# Design review: an antibody Fv against a DUF1798 family protein

The target was a DUF1798 family protein from Bacillales.

Target sequence: MQLIELSKKLLNECDASISRFFKQRELDATPLFFEEVKPHADYFQSILKDWQHQSLKWIEENNPRYMHKSQIQNVVDAMNQFVVQSFYKETSKKRFIQSVQSVHYTLSFFIRYLEEESGADVQ

Starting Fv, with heavy (HC) and light (LC) chains each numbered sequentially: VH: EVKLEESGGGLVQPGRSMKLSCVASGFSISEYRMNWVRQSPEKGLEWIAQIAYSSLNYETYYSDSVKGRFTISRDDSKSSVYLQMKNLRSEDMGIYYCTWITLVSSNWGQGTSVTVSS VL: DVVMTQTPLSLPVSLGDQASISCRSSQSNLELEDLLYYHWYLQKPGQSPKLLIHRGLSRSSGVPDRFSGSGSGTDFTLKISRVEAEDLGVYFCSQGNYKSITFGGGTKLELK

All structures and outcomes here were computed, not measured, with each mutation's effect inferred from a predicted interface.

## Step 1: LC E33→V + LC Y98→T

LC E33 formed a salt bridge with target K93 and lay against F22 and I97. LC Y98 covered target S19 and F22 and hydrogen-bonded to E26. The mutated form was predicted to perform far worse than the running best, which was still the starting Fv.

The variant could not be placed reliably. Valine has no charge and threonine lacks tyrosine's ring and reach, so either could have been responsible.

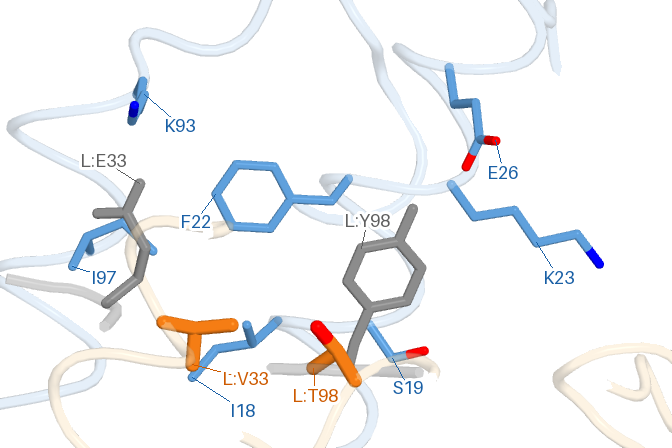
LC E33→V + LC Y98→T overlaid on the earlier pose near target F22, E26 and K93, with old side chains gray, new ones orange and target residues blue. Here and below, any dashes link polar atoms that lie close in one sampled model; the text counts only contacts that most of the models share.

## Step 2: HC E31→R + HC S55→T

HC E31 paired with target K9 and hydrogen-bonded to Y43 and, through backbone, to N12. HC S55 only grazed target R20 and H40. With both mutations applied, contact with the target was predicted to weaken sharply.

No dependable binding geometry emerged. Arginine would put a positive charge beside target K9, a plausible source of repulsion, although the threonine was not tested separately.

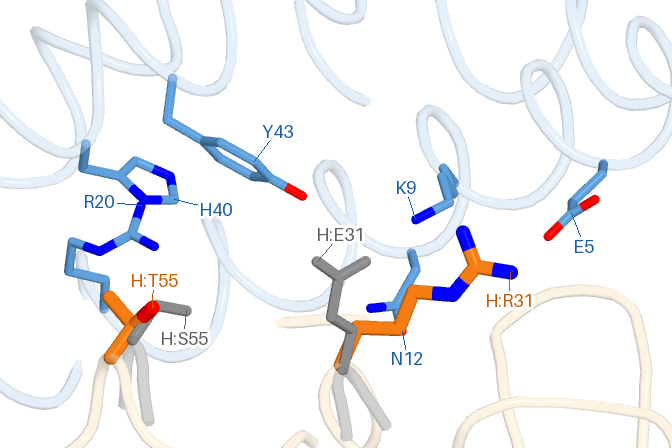
HC E31→R + HC S55→T overlaid on the earlier pose, with target K9, N12, R20 and H40.

## Step 3: HC L56→I + LC L32→I

HC L56 rested on target S19 and R20, while LC L32 lay against target I97, Q98 and Q101. Adding these mutations made predicted binding much weaker.

The modelled complex was too uncertain to interpret. Isoleucine is as hydrophobic as leucine but branches nearer the backbone, which may have disturbed either loop.

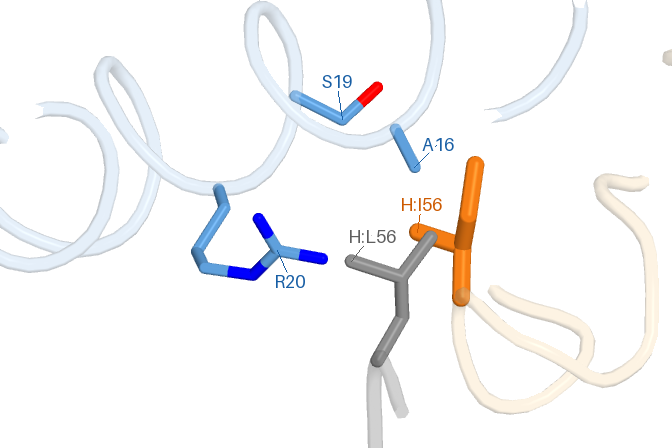
HC L56→I beside target A16, S19 and R20.

## Step 4: LC S58→N

LC S58, in CDR-L2, had no consistent contact with the target. The mutation was expected to weaken binding.

The variant had no well-defined placement, and the contacts did not explain why this small polar substitution mattered.

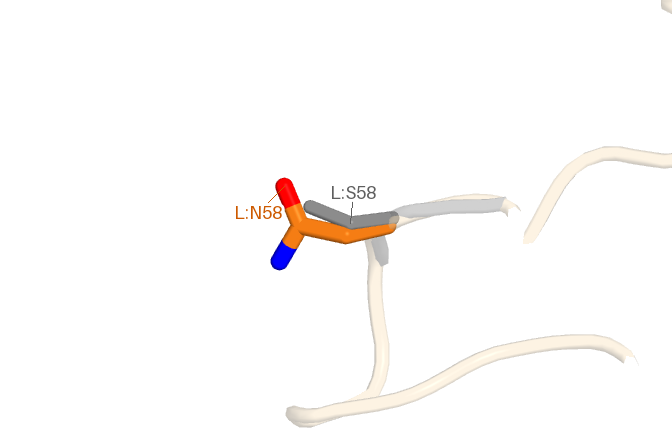
LC S58→N overlaid on the earlier pose, with no target residue close enough to show.

## Step 5: HC A52→Q

HC A52, in CDR-H2, likewise made no regular contact with the target. The glutamine form performed worse than the running best in the prediction.

Its position on the target was unresolved. Glutamine is larger and more polar than alanine, but no lost contact at this site accounted for the result.

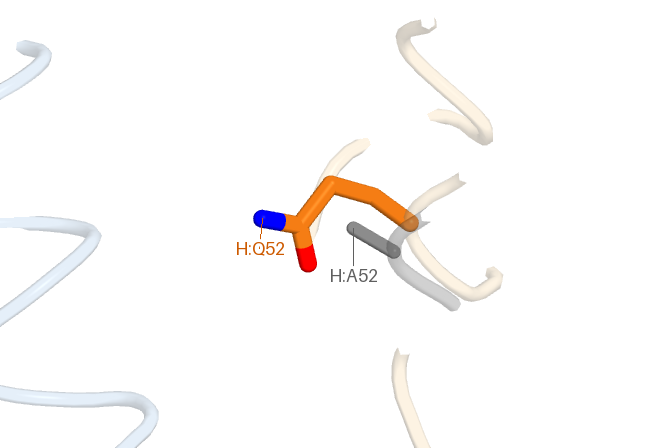
HC A52→Q, with no target residue within drawing range.

## Step 6: HC R33→D + LC Y37→R

Both original residues engaged target D15, HC R33 through a salt bridge and LC Y37 through a hydrogen bond and packing that extended to I18. When the pair was applied, modelled contact with the target weakened.

No trustworthy complex resulted. The new arginine could in principle have paired with target D15, but the mutations also set an aspartate near that acid and removed the tyrosine ring. Either might have outweighed the gain.

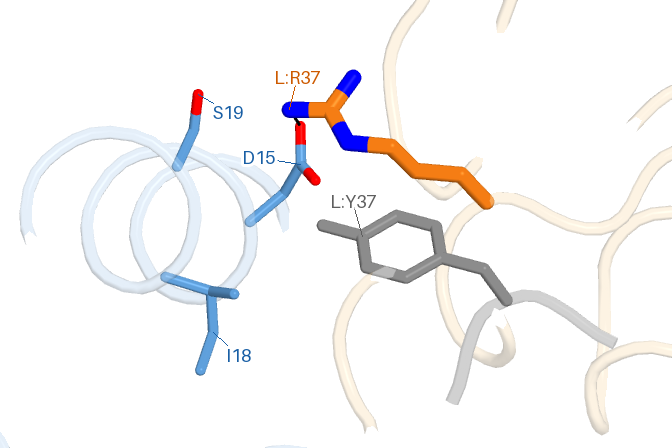
LC Y37→R beside target D15, I18 and S19.

## Step 7: HC Y32→F

HC Y32, in CDR-H1, leaned against target N12. Introducing phenylalanine was predicted to make binding far weaker.

The variant did not settle convincingly on the target. Only a hydroxyl had been removed, and it had no evident hydrogen bond to the target, so the contacts left this result unexplained. The hydroxyl may have helped support the loop.

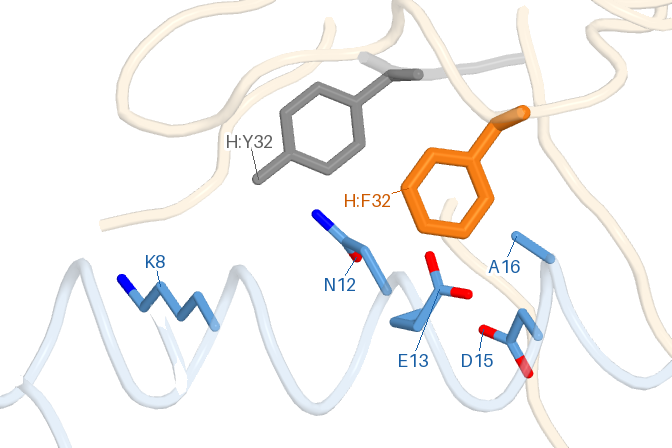
HC Y32→F with target K8, N12, D15 and A16.

## Step 8: LC L32→Y + LC Y98→F

LC L32 touched target I97, Q98 and Q101, and LC Y98 spanned target S19, F22 and E26. The combination was expected to weaken binding greatly.

The binding mode was again uncertain. Phenylalanine, like the threonine of step 1, probably could not replace the hydrogen bond to target E26. A bulky ring at LC 32 may also have fitted poorly.

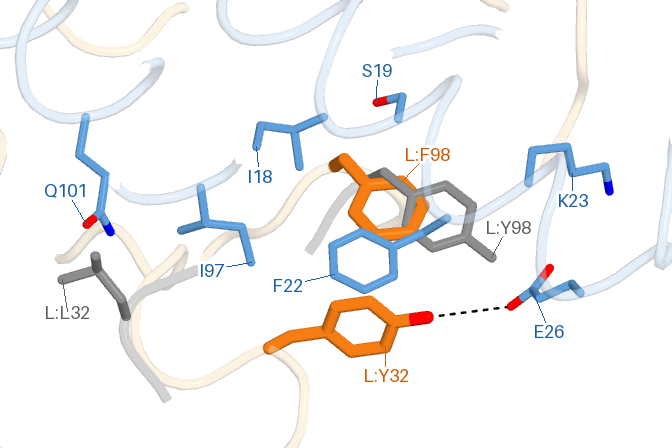
LC L32→Y + LC Y98→F with target F22, E26, I97 and Q101.

## Step 9: HC Y53→T + HC N57→D

HC Y53 brushed target N12 and A16, while HC N57 had no lasting target contact. This form was predicted to perform far worse than the running best.

No clear placement was found. Such light contacts did not explain so large a drop, though losing a ring or adding a charge might have reshaped CDR-H2.

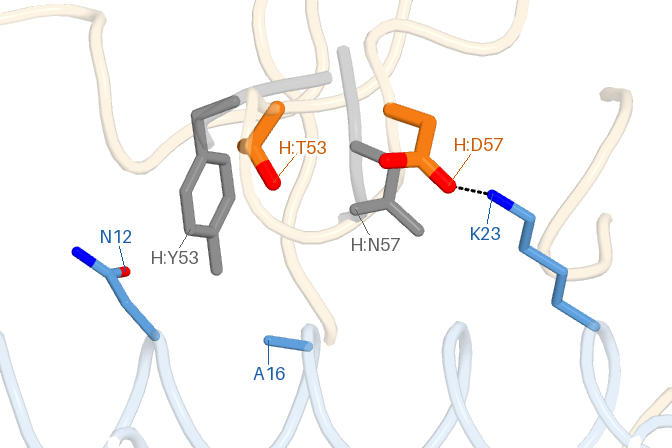
HC Y53→T + HC N57→D with target N12, A16 and K23.

## Step 10: LC E31→D

LC E31, in CDR-L1, formed a salt bridge with target K93. With aspartate in its place, contact with the target was computed to weaken severely.

The complex could not be modelled with confidence. Aspartate keeps the charge but is one methylene shorter, so it may have fallen short of the lysine.

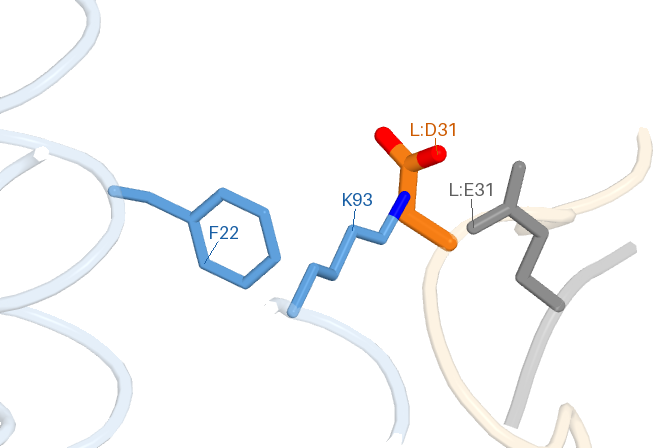
LC E31→D overlaid on the earlier pose beside target F22 and K93.

## Step 11: HC L56→Y

HC L56 sat against the target helix at S19 and R20. Putting tyrosine there left predicted binding much weaker.

The variant's orientation was unreliable. Together with step 3, this suggested a site suited to leucine's particular shape, though only the tyrosine was tested alone.

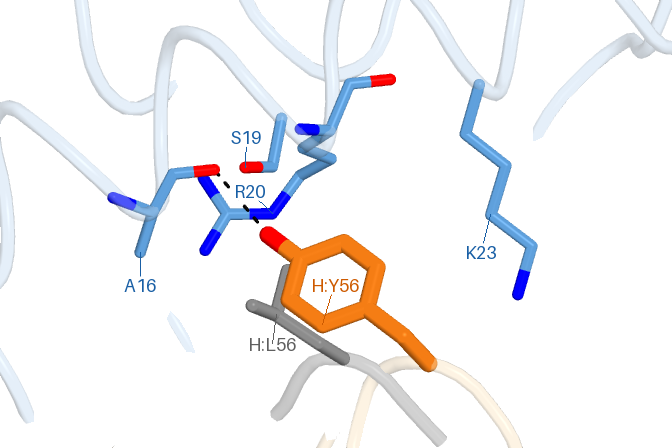
HC L56→Y with target A16, S19, R20 and K23.

## Step 12: LC Y37→R + LC R55→W

LC Y37 hydrogen-bonded to target D15 and touched I18, and LC R55 lay against target H104. These mutations were expected to weaken binding substantially.

No credible geometry was obtained. Arginine at LC 37 had now appeared in two disfavored variants, hinting that charge could not stand in for tyrosine. The rigid tryptophan could equally have crowded target H104.

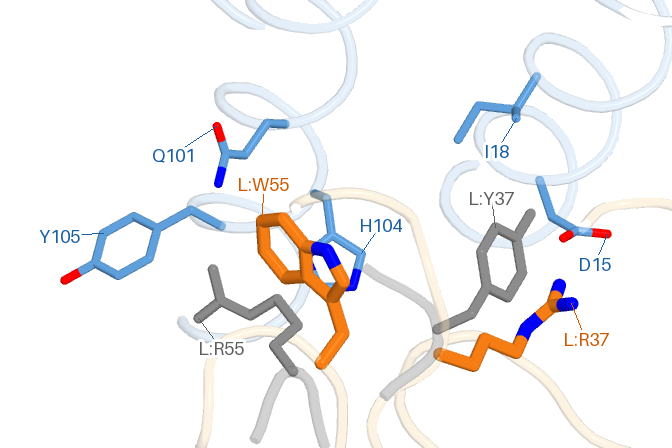
LC Y37→R + LC R55→W overlaid on the earlier pose, with target D15, I18 and H104.

## Step 13: HC V104→M + LC S58→N

HC V104, in CDR-H3, packed against target L11 and H104, while LC S58 stood clear of the target. The mutated form was predicted to perform better than the running best, and both mutations were carried forward.

HC M104 kept target H104 but not L11, and LC N58 made no regular contact. HC E31 gained packing on target K9 and N12 while losing its bond to Y43, and HC Y53 gained a hydrogen bond to the target N12 backbone. LC Y37 stopped packing against target D15, as did LC R55 against H104.

Because LC S58→N alone had been unfavorable in step 4, the methionine was the likely source of the gain. Its flexible chain may have let the Fv settle differently.

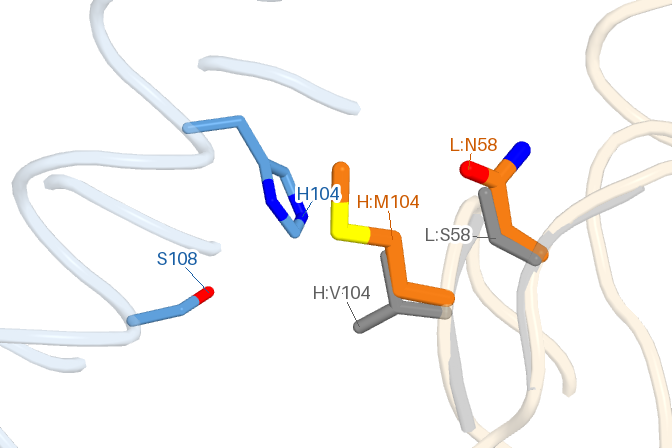
HC V104→M + LC S58→N near target H104 and S108, with the earlier binder overlaid on the variant's pose.

## Step 14: HC E31→D

HC E31 now packed against target K9 and N12, with a salt bridge to the former and a backbone hydrogen bond to the latter. When the mutation was applied, predicted contact strengthened greatly, and this variant became the running best.

HC D31 made the same contacts, so these did not explain the gain. A shorter acid may have held the salt bridge with less conformational freedom to lose. The same substitution had the opposite effect at LC 31, suggesting that each lysine called for its own reach.

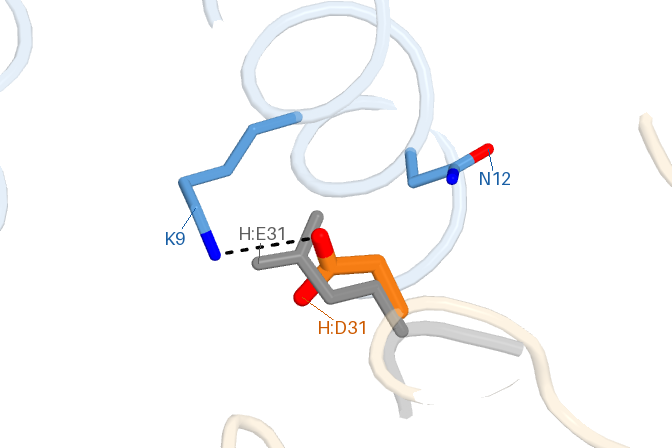
HC E31→D beside target K9 and N12.

## Step 15: HC A52→Q + LC L32→D

In the running best, neither HC A52 nor LC L32 touched the target consistently, the leucine having lost its starting contacts. Adding the pair was predicted to make binding tighter, and both were kept.

LC D32 formed a salt bridge with target K93 and packed against F22, K93 and I97, while HC Q52 stayed out of contact. HC Y53 gained packing on target N12, and LC S61 a hydrogen bond to target R112.

The aspartate plausibly helped by offering a charge that leucine, isoleucine and tyrosine could not. However, HC A52→Q had been tested alone only on the starting Fv, so neither mutation's share was established.

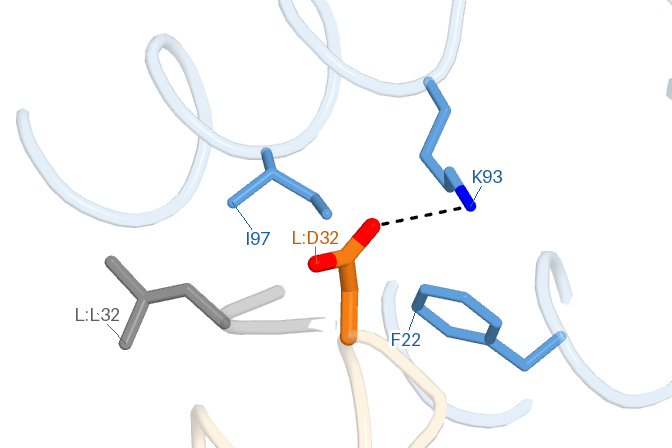
LC L32→D with target F22, K93 and I97, and the earlier binder overlaid on the variant's pose.

## Step 16: LC Y37→T + LC K99→R

LC Y37 hydrogen-bonded to target D15, and LC K99 formed a salt bridge with target E26. The mutations were expected to weaken binding, so neither was kept.

LC R99 preserved the salt bridge, but LC T37 no longer reached the target. HC L103 lost its backbone hydrogen bond to target D15 and its packing on I18 and H104, and packed against D15 instead. This suggested that the tyrosine also helped position CDR-H3, although an effect of the arginine could not be excluded.

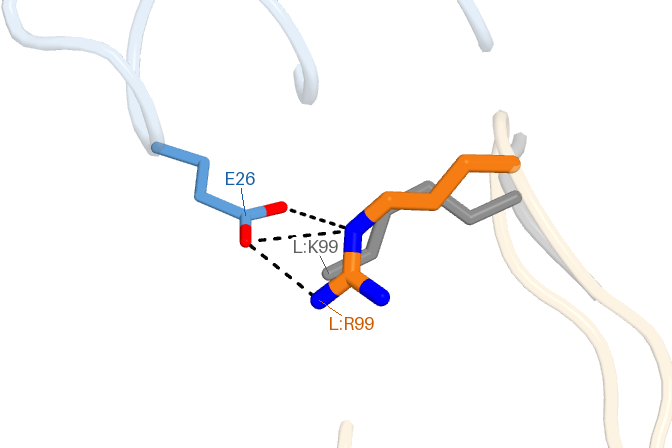
LC K99→R beside target E26.

## Step 17: HC Y32→T + LC Y37→V

HC Y32 lay against target N12, and LC Y37 supplied its hydrogen bond to target D15. This form was predicted to perform far worse than the running best.

HC T32 only skimmed target N12, and LC V37 lost contact. Packing also disappeared between HC M104 and target Y105, LC E33 and target F22, and LC L36 and target I18. New salt bridges, from HC R33 to target D15 and LC D34 to target K93, evidently did not compensate. Both sites probably needed tyrosine's combination of ring and hydroxyl, though their effects were not separated here.

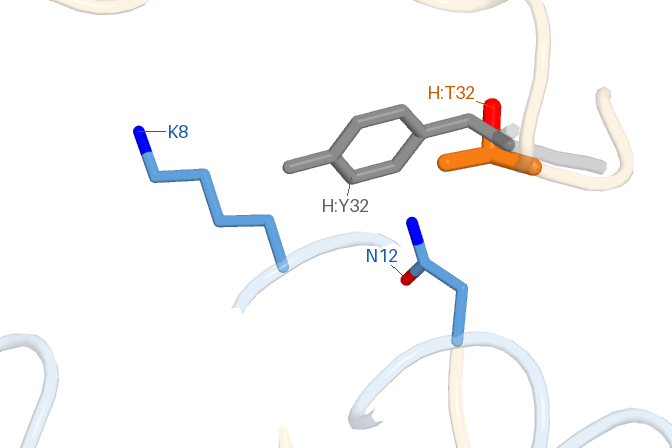
HC Y32→T beside target K8 and N12.

## The final design and what the target wants

The best design came from step 15 and carried HC E31→D + HC A52→Q + HC V104→M + LC L32→D + LC S58→N. It was predicted to bind far better than the starting Fv, with a confidently modelled interface.

Final sequence: VH: EVKLEESGGGLVQPGRSMKLSCVASGFSISDYRMNWVRQSPEKGLEWIAQIQYSSLNYETYYSDSVKGRFTISRDDSKSSVYLQMKNLRSEDMGIYYCTWITLMSSNWGQGTSVTVSS VL: DVVMTQTPLSLPVSLGDQASISCRSSQSNLEDEDLLYYHWYLQKPGQSPKLLIHRGLNRSSGVPDRFSGSGSGTDFTLKISRVEAEDLGVYFCSQGNYKSITFGGGTKLELK

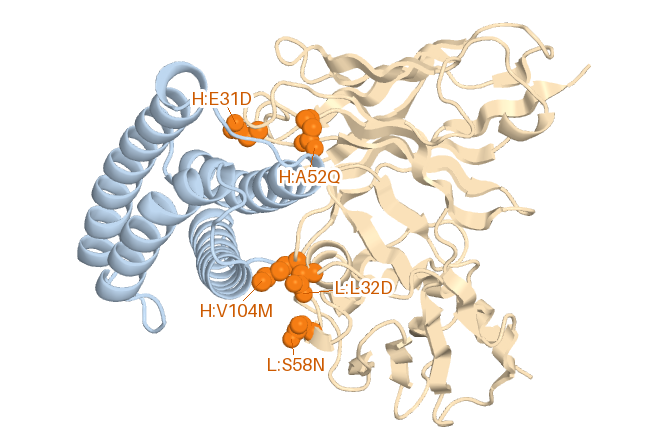
The final complex, with the target pale blue, the binder pale orange and side chains that differ from the start as orange spheres.

The predictions favored complementary charges of suitable length along the target's helices. Target K9 was best met by aspartate at HC 31, and target K93 by glutamate at LC 31 alongside aspartate at LC 32. HC E59 paired with target K23, and LC K99 with target E26.

They also favored keeping the tyrosines: HC Y32 and HC Y53 at target N12, LC Y37 at target D15, and LC Y98 across target F22 to E26. Nonpolar packing came from HC L56 on target A16 and R20, HC L103 on target I18 and H104, and LC L36 on target I18, I97 and Q101. Methionine was preferred to valine at HC 104, against target H104 and Y105. HC Q52 and LC N58 had no demonstrated benefit of their own.

The clearest changes to avoid, each predicted to be costly alone, were removing the HC Y32 hydroxyl, shortening LC E31 and placing tyrosine at HC 56. On the weaker evidence of paired mutations, the predictions also disfavored a positive charge facing target K9 and every tested replacement of LC Y37 or LC Y98.